The binder covered a helical surface on an orphan protein from Alteromonadales, where leucines and an isoleucine lay among amide and acidic side chains. The target sequence may represent a single domain of that protein.

Target: MCVLSIIQSEVVDDTNIELLQDKLNHYLCYILDGQLEKEEPHKYALPKRIELIIGHTQTDTLTNFLEQLVPILSSENISFVLKTE

Starting nanobody (VHH): DVQLVESGGGLVQPGGSLRLSCAASGRTSGLRVMGWFRQAPGKEREFIGAIYLRAGITYYAVSEKGRFTISRDNSKNTLYLQMNSLRPEDTAVYYCAASRNVLGPDIEENYDYWGQGTLVTVSS

Predicted complex (target, then binder):
Amino acid sequence: MCVLSIIQSEVVDDTNIELLQDKLNHYLCYILDGQLEKEEPHKYALPKRIELIIGHTQTDTLTNFLEQLVPILSSENISFVLKTE
Amino acid sequence: DVQLVESGGGLVQPGGSLRLSCAASGRTSGLRVMGWFRQAPGKEREFIGAIYLRAGITYYAVSEKGRFTISRDNSKNTLYLQMNSLRPEDTAVYYCAASRNVLGPDIEENYDYWGQGTLVTVSS
Repeated sequence: MCVLSIIQSEVVDDTNIELLQDKLNHYLCYILDGQLEKEEPHKYALPKRIELIIGHTQTDTLTNFLEQLVPILSSENISFVLKTE
Repeated sequence: DVQLVESGGGLVQPGGSLRLSCAASGRTSGLRVMGWFRQAPGKEREFIGAIYLRAGITYYAVSEKGRFTISRDNSKNTLYLQMNSLRPEDTAVYYCAASRNVLGPDIEENYDYWGQGTLVTVSS
């Protein structure tokens, strides 16, 4: 399993959701645009998962974002896990 | 590089329908999202909707409530915007855009490529 973990310390709301989207886009570009395959071909061959780790209560903003996110990641064969500490 | 060319704009009466097309050419294999925006005179450009090219999932602006439908033809690398029940406030230049980013289809800064736009005028 190739796991990419994102730690989100701040509560996710409408003021900072774009920052989280930008982080995710950078990881997704790394996975999908050939860089992971070039740099770590053995990891590229494994199933891929993104883990979002939050330390706060899940807001409606984050919930709505994740509901849209998961089907999109699944279409790229990337699984997703939300973890709380 | 990617080039986007919109077509299908024109004059239409209120209550009418119009289908816009956007032909993509060039290095299109890296594109993840294609979307539609519009800009009315004196207004900021606004997001209409987008399609995730691999998933085939459409995403529409919160304000958009079912009058517009996005689709595409994979064999022709063409994006469509079907507009129904048109109103004078829909008068705008309509832009096709494409992005290598997967997320944030409603954020125009995420789009790498833009067409020149096609004018839609809704008037009696």

Every structure here was modeled, and every binding outcome was predicted from the modeled interface rather than measured. Residues are numbered sequentially along each chain, not by an antibody scheme. Each trial mutated the incumbent, the best design up to that point.

## Trial 1: position 103

The binder with tyrosine in place of Leu103, in CDR3, was predicted to underperform the incumbent. Neither design had a reliable pose, so contacts could not explain the result. Leu103 stayed.

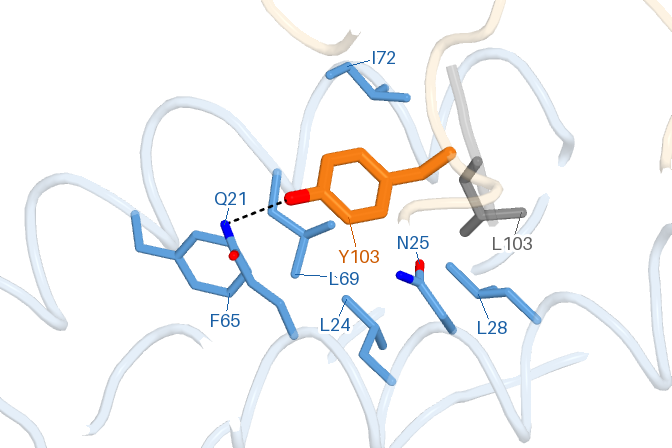
Tyrosine (orange) in place of Leu103 (gray) among target residues (blue) including Leu24, Asn25 and Leu28, with the old binder laid onto the new pose. Dashes in these pictures mark polar contacts in a single prediction; a bond that most other predictions lack is treated as absent in the text.

## Trial 2: positions 32 and 54

For lysines in place of Arg32 in CDR1 and Arg54 in CDR2, the predicted change in binding was a decrease. Both mutations preserved positive charge, but the binder's placement remained too uncertain to interpret. Neither was kept.

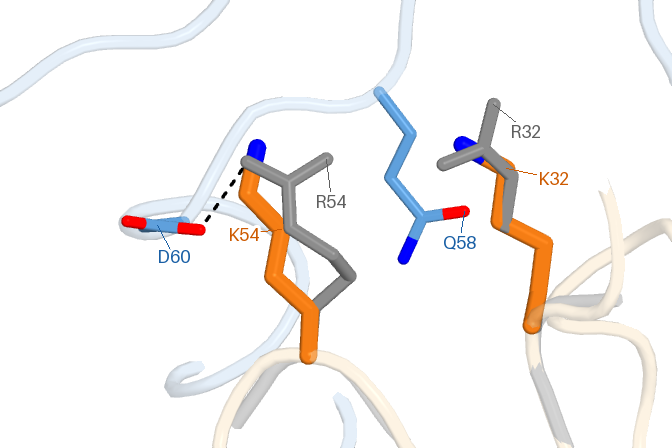
Lysines in place of Arg32 and Arg54, with target Gln58 and Asp60 and the old binder overlaid on the new pose.

## Trial 3: positions 52 and 100

Relative to the incumbent, isoleucines in place of Tyr52 in CDR2 and Arg100 in CDR3 weakened the modeled association. An aromatic ring and a charge were removed together, with no dependable pose to show which mattered. The pair was dropped.

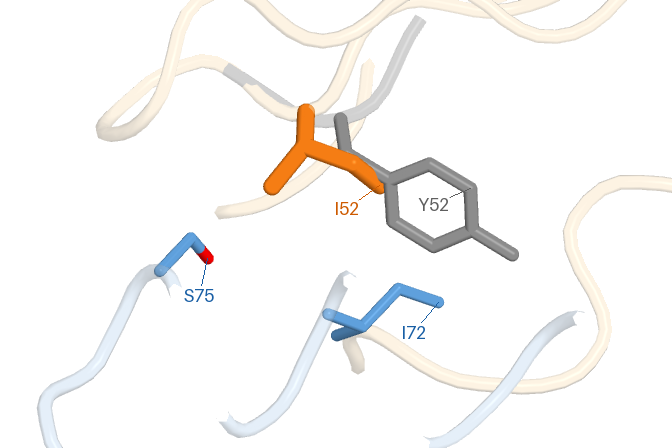
Isoleucine in place of Tyr52, with target Ile72 and Ser75.

## Trial 4: positions 52 and 54

Leucine in place of Tyr52, with lysine in place of Arg54, pushed predicted binding downward. Again the model settled on no clear arrangement, leaving the decline unexplained. The starting design remained the incumbent.

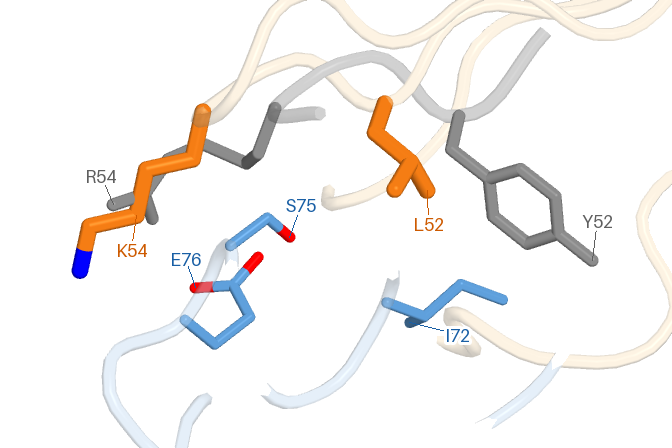
Leucine in place of Tyr52 and lysine in place of Arg54, with target Ile72, Ser75 and Glu76.

## Trial 5: position 107

Within CDR3, arginine in place of Ile107 greatly increased predicted affinity. A well-defined pose emerged, in which Arg107 lay against target Glu18, formed salt bridges with Glu18 and Asp22, and hydrogen-bonded to Gln21. Its long, positively charged side chain appeared to suit this acidic patch, where isoleucine could offer neither charge nor side-chain hydrogen bonds. This variant became the incumbent.

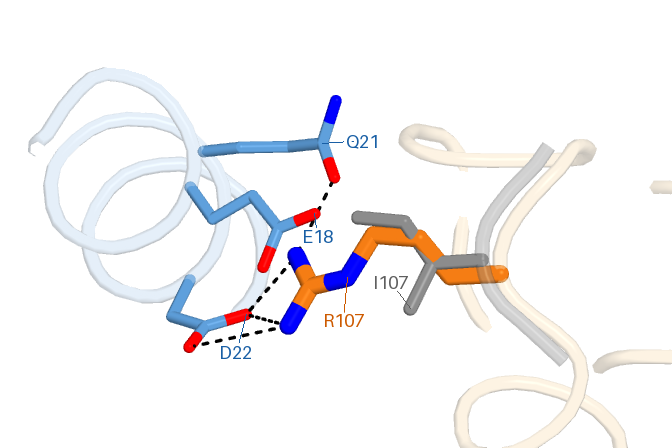
Arginine in place of Ile107, with target Glu18, Gln21 and Asp22.

## Trial 6: positions 107 and 108

The binder with isoleucine in place of Arg107 and asparagine in place of Glu108 fell far below the incumbent in predicted binding. Ile107 still rested on target Glu18, but the salt bridges and arginine's hydrogen bond were gone. Position 108 made no consistent contact in either form, which suggested that losing arginine was the main cost.

A new backbone hydrogen bond from binder Gly104 to target Gln21 did not compensate, nor did separating binder Glu109 from the similarly charged target Glu18. The incumbent stood.

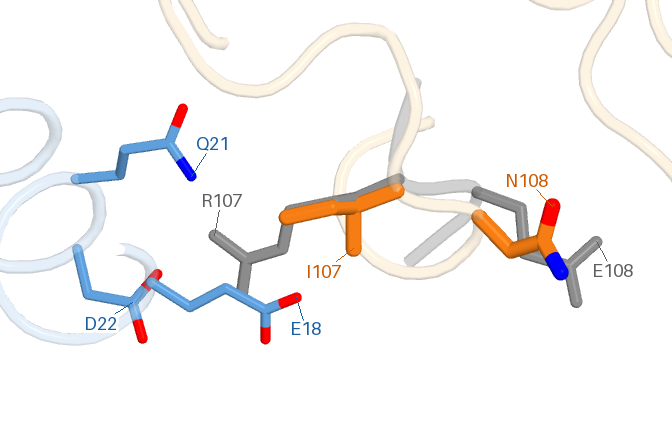
Isoleucine in place of Arg107 and asparagine in place of Glu108, with target Glu18, Gln21 and Asp22.

## Trial 7: positions 55 and 107

For threonine in place of Ala55 in CDR2 and tyrosine in place of Arg107, the computed change in binding was a large decrease. The pose became uncertain. Ala55 had only grazed target Ile72 and Ser75, so the loss of arginine's salt bridges seemed the likelier cause, although threonine was not tested alone. Both mutations were discarded.

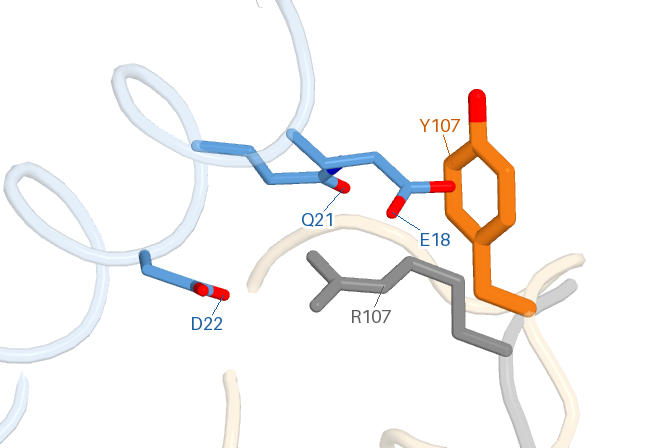
Tyrosine in place of Arg107, with target Glu18, Gln21 and Asp22.

## Trial 8: position 104

Compared with the incumbent, asparagine in place of Gly104 in CDR3 sharply weakened the predicted association. Glycine had merely brushed target Gln21, yet no reliable pose survived its replacement. So light a contact explained little; the loop may have needed glycine's small size or backbone freedom. Gly104 stayed.

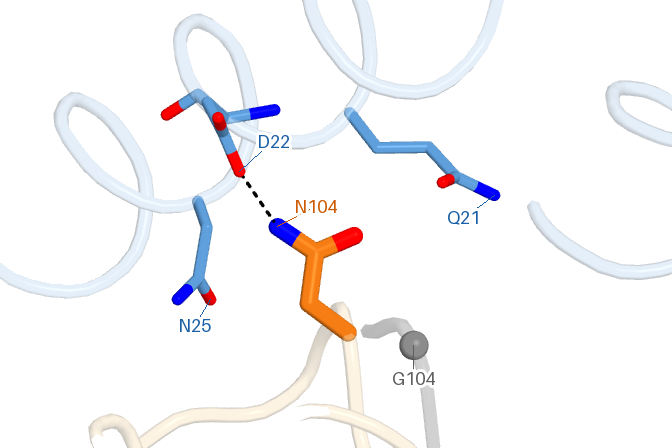
Asparagine in place of Gly104, with target Gln21, Asp22 and Asn25.

## Trial 9: position 107

Glutamate in place of Arg107 pushed predicted binding steeply downward. The binder could no longer be placed with confidence. A negative side chain would probably be repelled by target Glu18 and Asp22, which had been arginine's salt-bridge partners. Arg107 was retained.

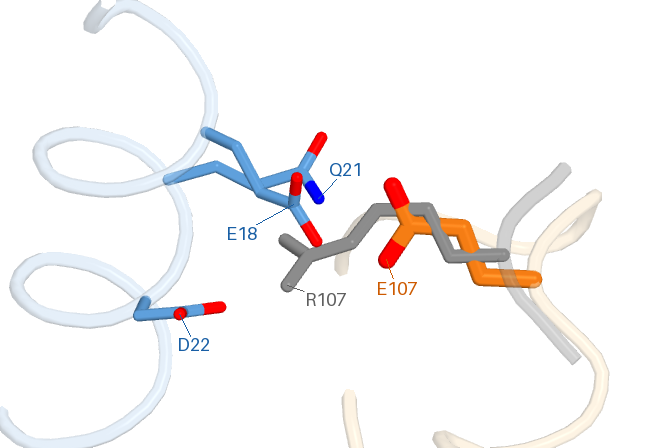
Glutamate in place of Arg107, with target Glu18, Gln21 and Asp22.

## Trial 10: position 101

Within CDR3, glycine in place of Asn101 greatly decreased predicted affinity. Asn101 had packed against target Asn25, whereas glycine made no lasting contact, and neighboring binder Val102 lost its backbone hydrogen bond to Asn25. A side chain here seemed to help hold the loop against the helix. The mutation was dropped.

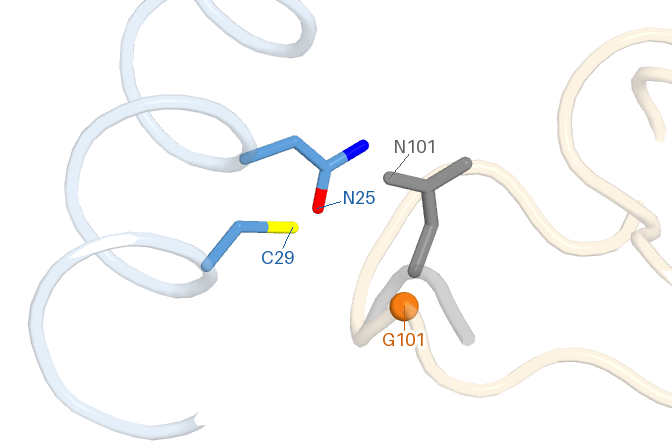
Glycine in place of Asn101, with target Asn25 and Cys29.

## Trial 11: positions 101 and 102

The binder with glutamine in place of Asn101 and leucine in place of Val102 was predicted to outbind the incumbent. Gln101 kept the packing against target Asn25 and added a hydrogen bond to it. Leu102 preserved the backbone bond to Asn25 and the contact with target Leu28 while also reaching Ile72, although binder Leu103 lost contact with target Gln21.

The longer side chains plausibly fitted the surface better, but neither could be credited separately. Both were carried forward.

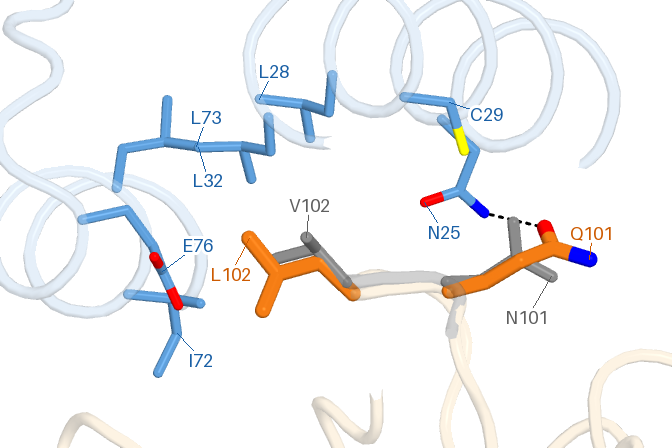
Glutamine in place of Asn101 and leucine in place of Val102, with target residues including Asn25, Leu28 and Ile72.

## Trial 12: positions 32 and 107

For methionine in place of Arg32 and asparagine in place of Arg107, the prediction was a large decrease in binding. Met32 still lay against target Leu32 but could not reproduce the salt bridges to Asp33 and Glu76. Asn107 made no stable contact with the target.

Binder Leu103 regained target Gln21, and binder Glu109 no longer sat near target Glu18, but losing charge pairing at both acidic patches apparently outweighed this. Neither mutation was kept.

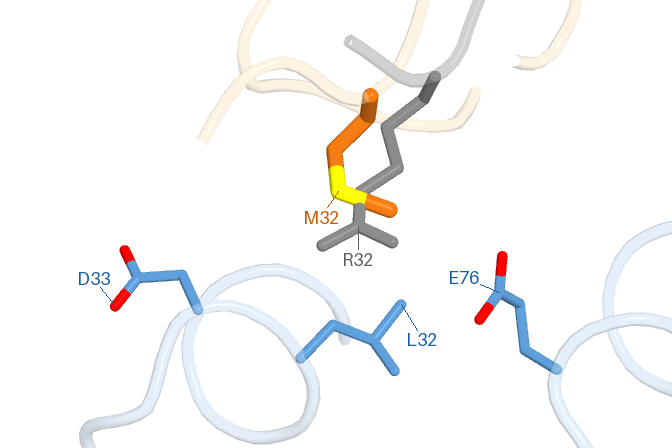
Methionine in place of Arg32, with target Leu32, Asp33 and Glu76.

## Trial 13: positions 102 and 107

Relative to the incumbent, isoleucine in place of Leu102 and serine in place of Arg107 greatly weakened the modeled association. Ile102 kept target Leu28 and Ile72 and added Leu32 and Glu76, but lost the backbone hydrogen bond to Asn25. The short, neutral Ser107 retained none of arginine's contacts.

Binder Leu103 and Glu109 changed as in the previous trial. Broader packing apparently could not replace the missing polar interactions, and the incumbent stood.

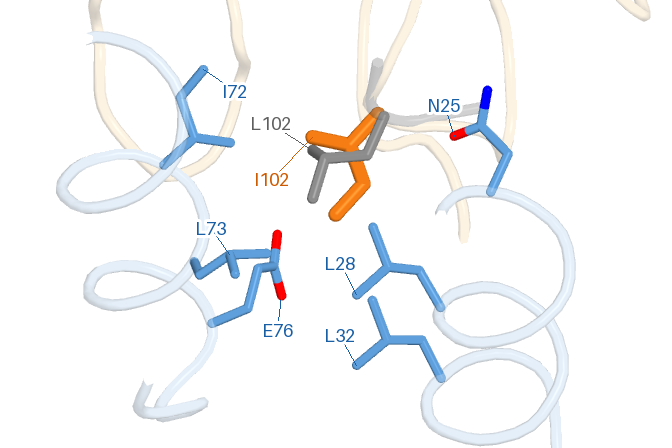
Isoleucine in place of Leu102, with target residues including Asn25, Leu28, Leu32 and Ile72.

## Trial 14: position 52

Tryptophan in place of Tyr52 pushed predicted binding upward. Tyrosine had rested on target Ile72, and the larger ring system covered Gln68 as well. That added surface probably accounted for the gain, even though binder Arg32 lost its contact with target Leu32 and its salt bridge to Glu76. Trp52 joined the incumbent.

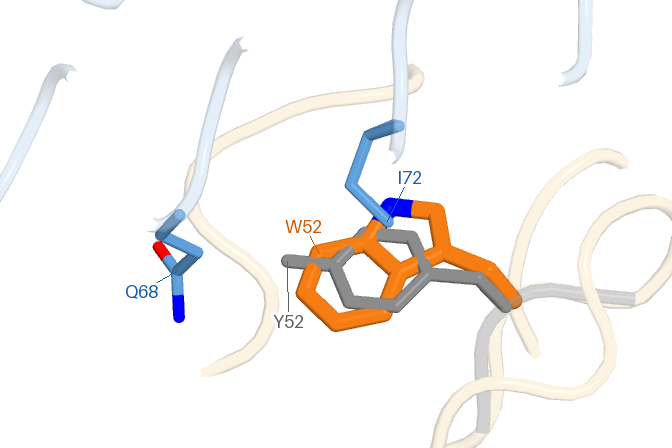
Tryptophan in place of Tyr52, with target Gln68 and Ile72.

## Trial 15: positions 54 and 101

Within the binder, lysine in place of Arg54 and leucine in place of Gln101 increased predicted affinity. Lys54 kept the salt bridge to target Glu76 without arginine's packing against it. Leu101 stayed against target Asn25 but gave up the hydrogen bond, and binder Arg32 returned to target Leu32.

These contacts did not clearly explain the gain, though they suggested that the hydrogen bond from position 101 was dispensable. Both mutations were carried forward, their separate effects unknown.

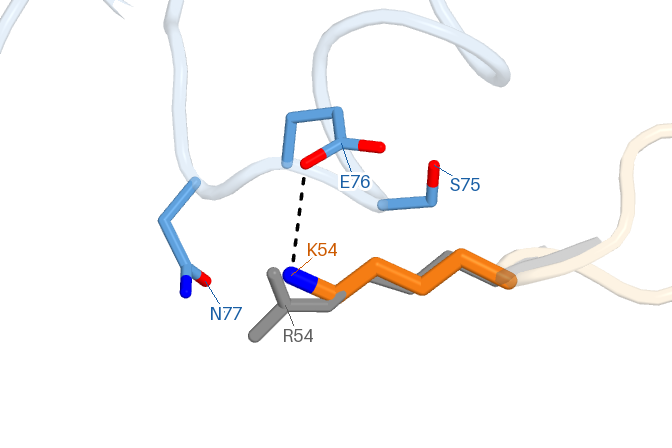
Lysine in place of Arg54, with target Ser75, Glu76 and Asn77.

## Trial 16: position 55

The binder with serine in place of Ala55 roughly matched the incumbent in predicted binding. Each small side chain only skimmed target Ser75, and a new contact between binder Tyr59 and target Gln68 brought no evident benefit. Ala55 stayed.

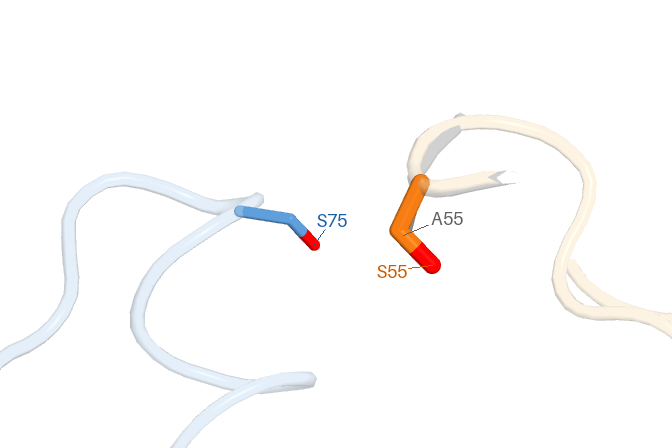
Serine in place of Ala55, with target Ser75.

## The best design and what the target favored

The best design came from trial 15. It carried Trp52, Lys54, Leu101, Leu102 and Arg107, had a confidently modeled interface, and was predicted to bind far better than the start.

Final sequence: DVQLVESGGGLVQPGGSLRLSCAASGRTSGLRVMGWFRQAPGKEREFIGAIWLKAGITYYAVSEKGRFTISRDNSKNTLYLQMNSLRPEDTAVYYCAASRLLLGPDREENYDYWGQGTLVTVSS

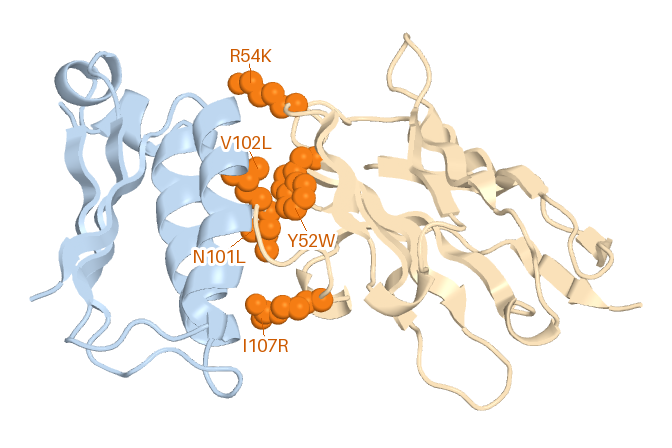
The final complex, with the target pale blue, the binder pale orange and the side chains that differ from the start as orange spheres.

The predictions favored a hydrophobic center flanked by positive charges. The clearest preference was for arginine at binder position 107, facing target Glu18, Gln21 and Asp22. Elsewhere, binder Arg32 paired with target Asp33, and binder Lys54 with target Glu76.

In the center, binder Leu102 covered target Leu28 and Ile72. Binder Leu103 lay against target Leu24, Asn25, Leu28 and Leu69, and in the final model it supplied the backbone hydrogen bond to Asn25. Binder position 101 favored a side chain able to pack against that same asparagine. In CDR2, the large aromatic Trp52 suited target Gln68 and Ile72, while binder Ile57 met target Pro71 and Ile72.

The predictions argued against a neutral or acidic residue at binder position 107, glycine at 101 and asparagine in place of Gly104. Tyrosine at 103 and aliphatic residues at 52 also fared worse, but on weaker evidence: those variants lacked reliable poses, and the ones at 52 each carried a second mutation.